Target: phosphoesterase from Bacillaceae

Target sequence: MARALIISDTHGLTEEVAKAASLFSFDRAFHCGDFCVDENRFPFNKMTLVKGNNDVHAAVPLDQELEWQGIRFFVTHGHTYQVHYSMLQLKYRAQEASAQVVLFGHTHHPVCFEEEGIIYVNPGSFKEPRGFSKPTFILLDIEGDEGDKQLQFTYYDHRYQQVPELSRTFRLRA

Starting binder, a 67-residue minibinder: MDLDKMTEEELRELLRELLAEKEAAGGSASKALKDRIRFTMIATFDARFGRTPESDDDPAYRAARRQ

The predicted pose of the binder on its target:
């Protein structure tokens, strides 16, 4: 079916990001902000990017609303919604956007949960983990038919090993 | 060694071989090996998404695309 790379808070790592992204097959890449390098630099120029709080000069949007594989995504770094202190503002914004999946960063804390029909996903930090002991990223697998999809979020650590305790599968209905 | 003629799967296999060679060299990996790894990664993305001017990391190339 379809696969996405989801990565965040890479904080200047470039070769390491390129290596991880080159060793896995995927159809799309999302970066949830704080890449902290030129947005036109490989491999970031091949990703859907949003501006983090440390990407002051990047010519990319703060948020992206997009549809991919029949799913409405809302992508943000999250700093503009105060996610370090509370998820409340982000949840209101996601509902306003009619989002089905919210990808965010900023906290460096990997989370993956569903609330009121919306899936909220933070891949953690690729460089400086918080709330988990290792740097992480996600491969999202999307399977199923129109109106009934299965989304499998598989976390990987810095040694490219799956992290099943963080990984989650959801069913999404149109 | 024509990266442009390899499939994404062939490029990823080559990349694994080159990364294993770099690991075996430790801190002694040559510039040539490091460059091959970088070019193989770029070629993998070009095979996946199609070539773009922004996929090269050459300073002259980067300067051209900033216009």
């Amino acid at each position: 079916m379809a696969r996405a790379l989801i990565i965040s808070d890479t904080h200047g790592l470039t070769e390491e990001v390129a290596k991880a992204a080159s060793l896995f097959s995927f159809d799309r890449a999302f970066h949830c902000g704080d890449f902290c390098v030129d947005e036109n630099r490989f491999p970031f120029n091949k990703m859907t990017l949003v501006k983090g709080n440390n990407d002051v000069h990047a010519a990319v949007p703060l948020d992206q609303e997009l549809e991919w594989q029949g799913i409405r995504f809302f992508v943000t770094h999250g700093h503009t919604y105060q996610v370090h202190y509370s998820m409340l503002q982000l949840k209101y914004r996601a509902q306003e956007a009619s989002a089905q999946v919210v990808l965010f960063g900023h906290t460096h804390h990997p989370v993956c949960f569903e609330e009121e029909g919306i899936i909220y996903v933070n891949p953690g930090s690729f460089k400086e983990p918080r709330g988990f002991s290792k740097p992480t990223f996600i491969l999202l697998d999307i399977e199923g038919d129109e109106g009934d999809k299965q989304l499998q979020f598989t976390y990987y650590d810095h040694r490219y090993q799956q992290v099943p305790e963080l990984s989650r599968t959801f069913r999404l209905r149109a | 060694m024509d990266l442009d003629k390899m499939t994404e799967e062939e490029l990823r296999e080559l990349l694994r071989e080159l990364l294993a060679e770099k690991e075996a060299a430790g801190g002694s990996a040559s510039k040539a090996l490091k460059d091959r790894i970088r070019f193989t990664m770029i070629a993998t993305f070009d095979a996946r998404f199609g070539r773009t001017p922004e996929s090269d990391d050459d300073p002259a190339y980067r300067a051209a695309r900033r216009q």

Every structure described here, and every change in binding, was computed and has not been checked by measurement.

### Round 1: R12T + F45Y + S55F

The first round changed three binder residues of the starting design, which served as the first running best. The triple mutant is predicted to bind far worse, so the starting design stayed in place. R12, on helix 1, had lain against target L23 and S25. F45, on helix 2, filled a pocket formed by target A21, S22, F26, F42, P43 and K46. S55, on helix 3, only grazed target N45. With all three changed, the model found no reliable placement for the binder. Tyrosine's added hydroxyl may sit poorly in F45's largely greasy pocket, but the round cannot separate the three mutations.

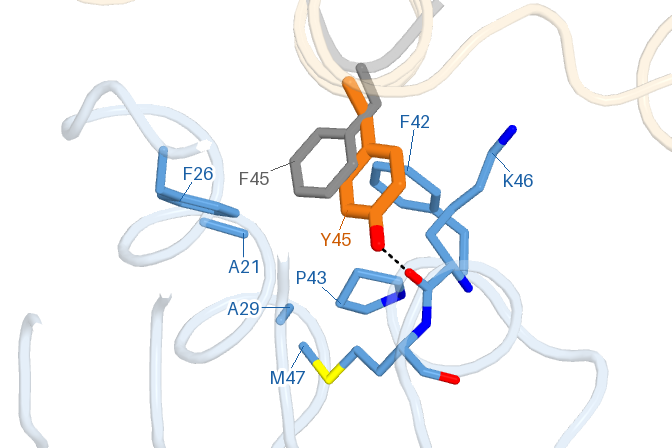
F45Y on the binder, with the old side chain in gray, the new one in orange and target residues including A21, F26, F42, P43 and K46 in blue. These views use one predicted model apiece and draw its polar contacts as dashes; the discussion ignores those that don't recur across predictions.

### Round 2: R38M + I42M + R62Q

This set is predicted to be beneficial, and all three mutations were carried into the running best. On helix 2 of the binder, R38 had made no steady contact with the target, whereas M38 lay against target E15 and F42. Nearby, I42 already touched target F42, and M42 kept that contact. Residue 62, on helix 4, had no steady contact before or after. A plausible reason for the gain is that methionine at 38 adds nonpolar surface beside the F42 ring, though the three mutations were never separated.

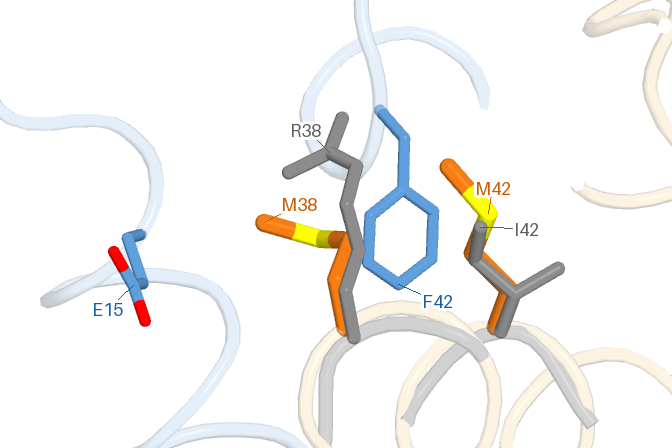
R38M and I42M on the binder, near target residues E15 and F42.

### Round 3: L19N + F49M

Predicted binding is far weaker with this pair, and the running best was unchanged. L19 sits on helix 1, where it covered target K19 and L23; F49, on helix 2, rested on target F26 and D27. The model gave no dependable pose for the double mutant. Asparagine is polar and would be expected to suit the neighborhood of L23 less well than leucine. How much F49M added to the damage is unknown.

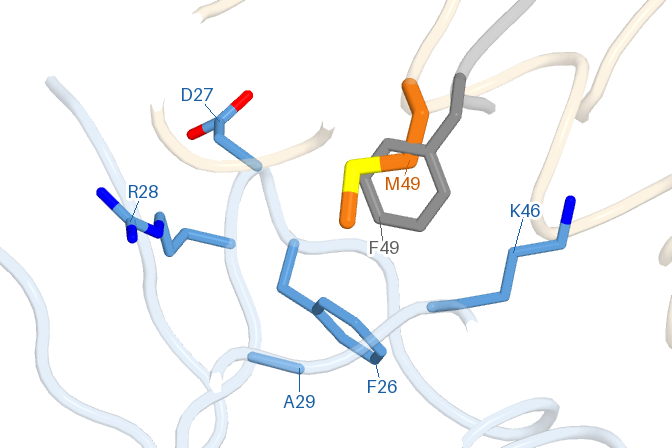
F49M on the binder, near target residues F26, D27 and K46.

### Round 4: R16W + L19F + F49R

Predicted affinity is much lower for this triple mutant, which was not kept. On helix 1, W16 made fuller contact with target L23 than R16 had, and F19 held on to target K19 and L23 just as L19 did. On helix 2, however, R49 came close to target K46, which carries the same positive charge. The whole pose shifted: binder R12 lost its hydrogen bond to the backbone of target S22, L15 lost L23, and M38 lost E15. Charge repulsion at position 49 is a likely contributor, and the added contact at 16 did not make up for the losses.

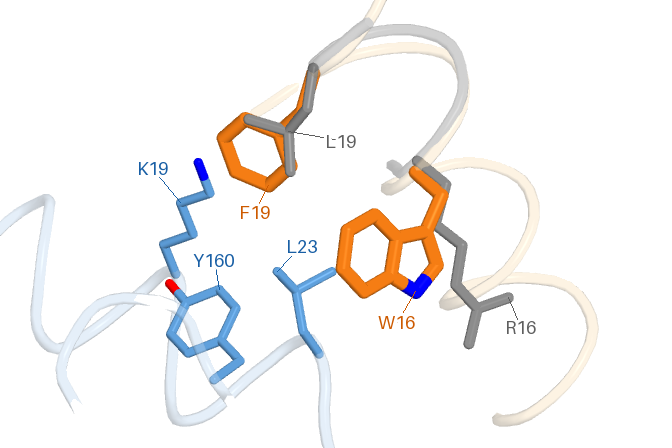
L19F and R16W on the binder, near target residues K19 and L23.

### Round 5: L19P + R48Y

The pair is predicted to be strongly deleterious, leaving the running best as it was. L19 had its usual place against target K19 and L23. R48, on helix 2, used its side chain to hydrogen-bond to the backbone of target A21 and F24, and also lay against F26. No trustworthy pose emerged for the mutant. Proline commonly disrupts helices, and position 19 is within one, so L19P may account for much of the harm; R48Y cannot be judged separately.

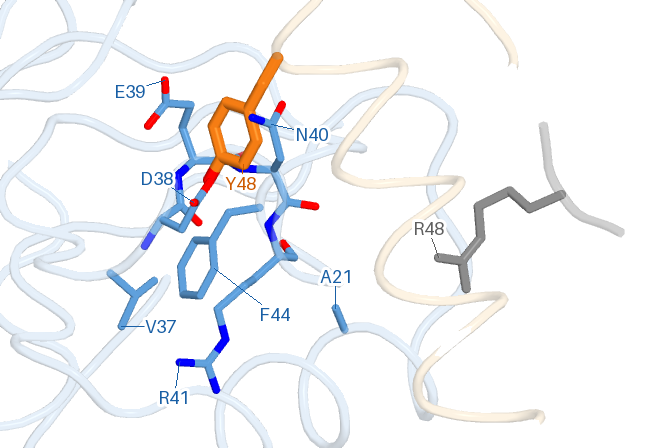
R48Y on the binder, laid onto the earlier design's pose, with target residues including A21 and F44.

### Round 6: L19V + M42Y + F49N

This combination is predicted to bind far more weakly and was dropped. All three positions had been touching the target: L19 at K19 and L23, M42 at F42, and F49 at F26 and D27. Again the model could not place the mutant with confidence. Replacing F49 with small, polar asparagine removes an aromatic surface that probably helped cover F26, but the other two mutations may also have contributed.

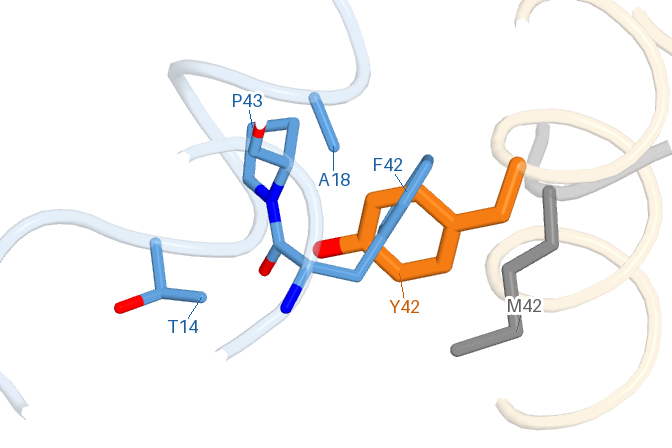
M42Y on the binder, laid onto the earlier design's pose, near target residues A18, F42 and P43.

### Round 7: M38R + T44V + F45L

Taken together, these mutations are predicted to be about neutral, so the running best did not change. R38 lost the contacts M38 had made with target E15 and F42. L45 kept target A21, F42 and K46 but gave up S22, F26 and P43, as might be expected of a smaller side chain. On the other side of the ledger, V44 packed against target S22, which T44 had merely brushed. The backbones of binder M41 and G50 gained hydrogen bonds to S22 and K46, and T52 gained one to N45. These gains may have offset the losses.

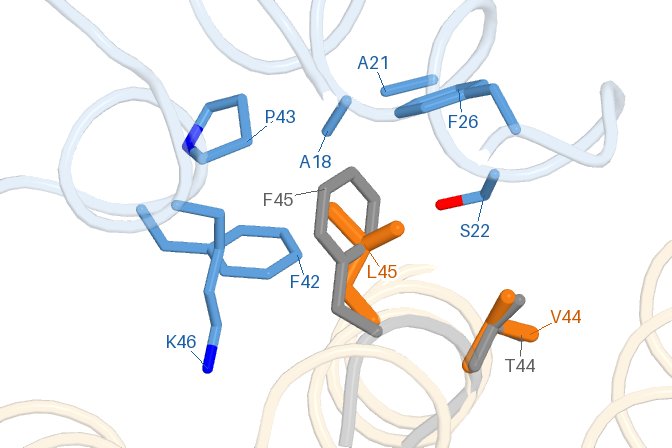
F45L and T44V on the binder, near target residues S22, F26, F42, P43 and K46.

### Round 8: K22Q + F45L + D56L

Here the predicted affinity is lower, and the running best stood. L45 showed the same reduced set of contacts as in the previous round: A21, F42 and K46 on the target. K22, on helix 1, had only a light touch on target E15, and Q22 had no steady contact at all. Position 56, on helix 3, was clear of the target both before and after. Glutamine lacks lysine's positive charge, so a weak attraction to acidic E15 may have been lost. New contacts from M41 and T44 to target S22 did not rescue the design.

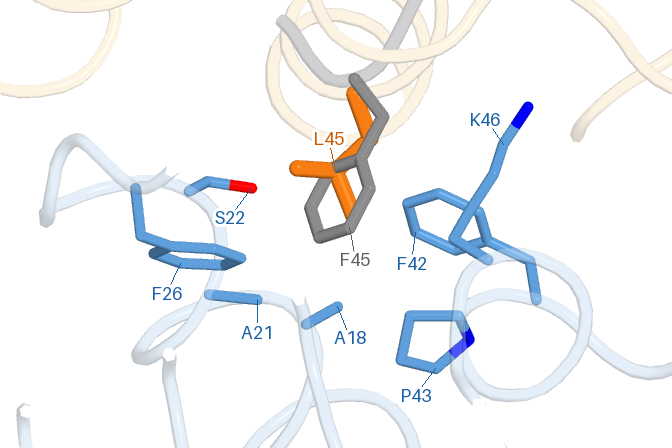
F45L on the binder, near target residues A21, S22, F26, F42, P43 and K46.

### Round 9: M42W + R48F + F49Y

This trio is predicted to bind much worse, and none of it was retained. It altered three helix 2 residues at once: M42 beside target F42, R48 with its hydrogen bonds to the backbone of A21 and F24, and F49 against F26 and D27. The model offered no convincing pose. Phenylalanine cannot make the side-chain hydrogen bonds that arginine did at 48, which is one likely cost among several possible ones.

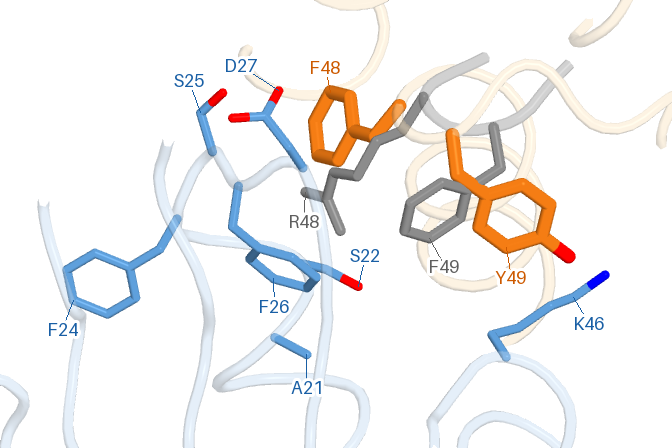
F49Y and R48F on the binder, laid onto the earlier design's pose, near target residues A21, F24, F26 and D27.

### Round 10: L19F + F45M

Predicted binding is weaker for this pair, so the running best remained. F19 preserved the contacts with target K19 and L23. M45 kept A21, F42 and K46 but lost S22, F26 and P43, the same three that leucine had lost there. Binder R12 also lost its hydrogen bond to the backbone of S22 and its contact with S25, while M38 lost E15. F49 picked up target R28. Methionine, without an aromatic ring, probably fills the pocket around 45 less completely than phenylalanine.

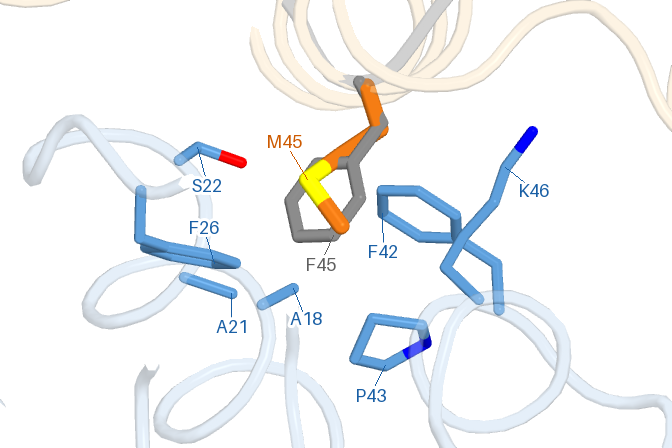
F45M on the binder, near target residues A21, S22, F26, F42, P43 and K46.

### Round 11: R16I + T44I

Both mutations entered the running best, because the pair is predicted to bind better. At position 44, on helix 2, threonine had grazed target S22, while isoleucine packed against it. At position 16, on helix 1, isoleucine touched target L23 as lightly as arginine had. The larger nonpolar side chain at 44 may explain the gain, but R16I was not tried alone and could have helped in ways the contacts do not show.

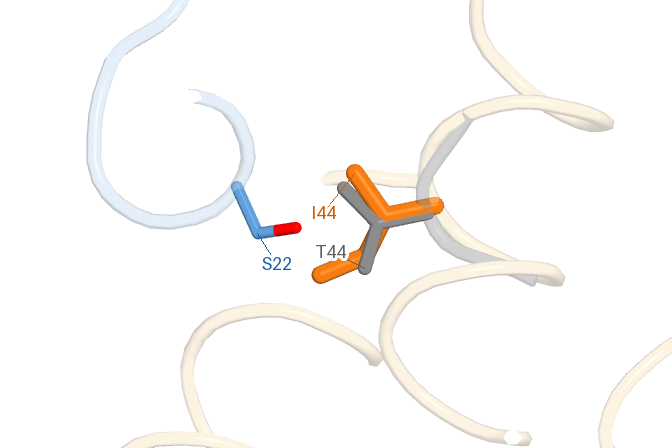
T44I on the binder, near target residue S22.

### Round 12: I16F + M42F + F45Y

Predicted affinity is far lower with these three mutations, and the running best was kept. F42 on the binder still met F42 on the target, and Y45 retained A21, F42, P43 and K46 while losing F26. F16 no longer reached L23. Elsewhere, binder R12 lost its hydrogen bond to the S22 backbone and M38 lost both E15 and F42, although S55 gained a hydrogen bond to K46. Tyrosine's polar hydroxyl may again be a poor match for the pocket at 45, but the lost contacts were spread across the interface.

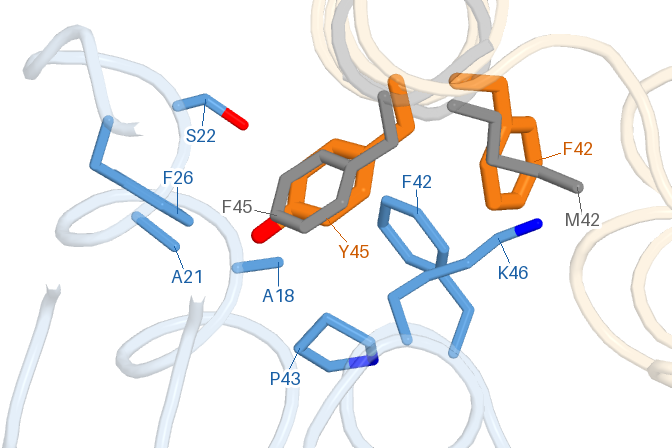
F45Y and M42F on the binder, near target residues A21, F26, F42, P43 and K46.

### Round 13: L15V + R48L

The double mutant is predicted to be severely deleterious and was set aside. L15, on helix 1, had packed on target S22 and L23; the shorter V15 only skimmed S22. L48 still lay on F26 but lost the hydrogen bonds to the backbone of A21 and F24. Binder L19 also lost L23, and M41 lost S22. New hydrogen bonds from E8 to S25 and from R12 to the F24 backbone, plus packing of I16 on L23, did not compensate. Reduced side-chain size at 15 and lost polarity at 48 are both reasonable suspects.

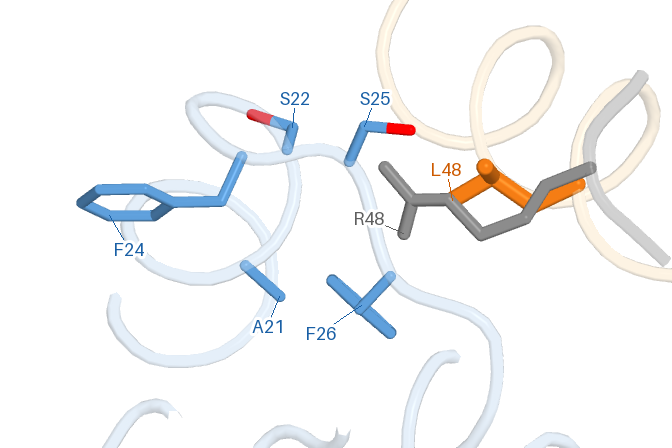
R48L on the binder, near target residues A21, F24 and F26.

### Round 14: M41F + F49L + S55D

These mutations are jointly predicted to bind far worse, so the running best held. M41, on helix 2, had been in contact with target A18, K19, S22 and F42, and F49 with F26, D27 and K46. S55 barely met K46. The model reached no reliable pose, so there are no new contacts to explain the result. The bulkier, more rigid phenylalanine may fit poorly at 41, yet F49L could equally be at fault.

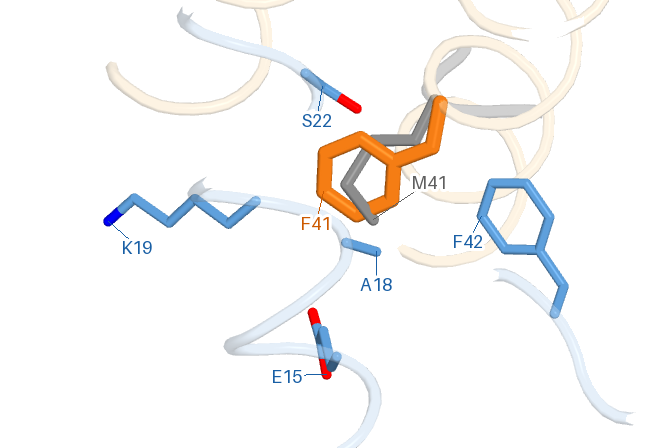
M41F on the binder, near target residues A18, K19, S22 and F42.

### Round 15: L15Y + F49L

Predicted binding is much weaker for this pair, and neither mutation was adopted. L15 had contacted target S22 and L23, and F49 had covered F26, D27 and K46. Once more, no placement could be trusted. Tyrosine is larger and more polar than leucine, which may be a poor exchange beside L23, but F49L was present too.

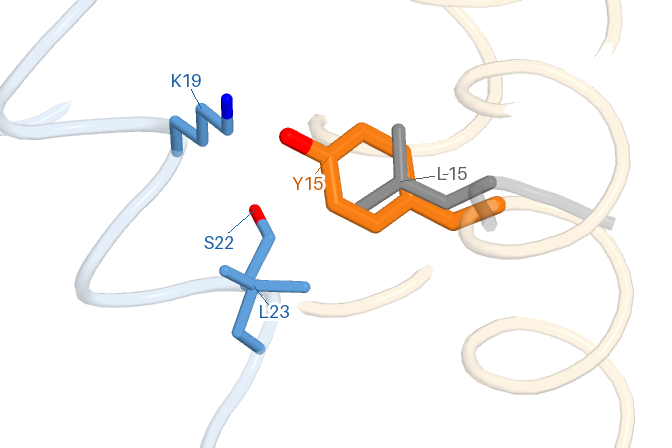
L15Y on the binder, near target residues S22 and L23.

### Round 16: R12H + R48L

This pair is predicted to be deleterious, and the running best was left unchanged. H12 kept both the hydrogen bond to the S22 backbone and the packing on L23. L48 kept F26 but lost its hydrogen bonds to the backbone of A21 and F24, as it had alongside L15V. Binder L15 and L19 each lost L23, while E8 gained a hydrogen bond to S25 and F49 gained R28. With the contacts at 12 preserved, the lost hydrogen bonds at 48 are the likelier cause.

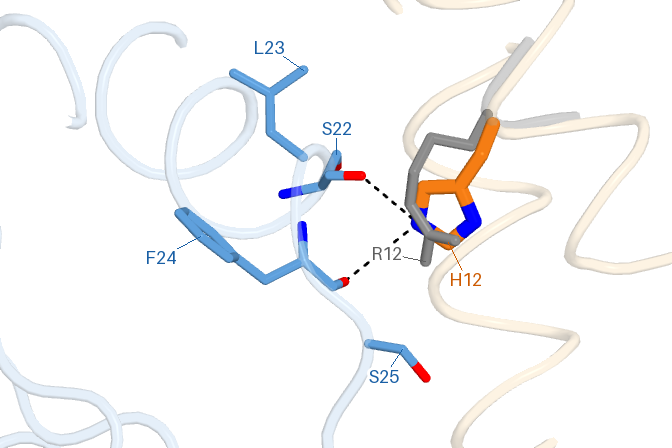
R12H on the binder, near target residues S22, L23 and S25.

### The final design

The overall best is the running best from round 11: the starting design plus R16I, R38M, I42M, T44I and R62Q. It is predicted to bind far more tightly than the start.

Final design: MDLDKMTEEELRELLIELLAEKEAAGGSASKALKDRIMFTMMAIFDARFGRTPESDDDPAYQAARRQ

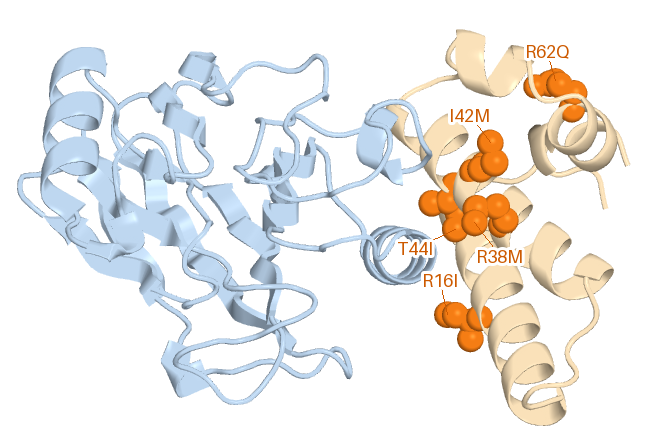
The whole final complex, with the target in pale blue, the binder in pale orange and the side chains that differ from the start as orange spheres.

### What this target wants from a binder

The predictions favor two binder helices laid against a largely nonpolar surface. On helix 1, leucines at 15 and 19 cover target S22, K19 and L23. Every replacement at either position came in a losing set, even though L19F preserved its own contacts. R12 adds a hydrogen bond to the S22 backbone; histidine could mimic it, but still in a weaker design.

On helix 2, position 45 favors phenylalanine. Leucine and methionine gave up part of its pocket, although leucine appeared once in a neutral set, and tyrosine appeared only in strongly losing ones. Position 49 also favors phenylalanine, since all five substitutes fell in far weaker designs, always with other mutations. R48 is best kept for its hydrogen bonds to the target backbone. Methionine looks suitable at 41 and 42, and a branched nonpolar side chain at 44 can pack on S22. Methionine at 38 is a milder preference, as restoring arginine there was part of a neutral set.

The predictions advise against polar or helix-breaking residues at 19, positive charge at 49 near target K46, and loss of the arginine at 48. Since every round combined mutations, these remain inferences, and single changes would be the clearest way to test them.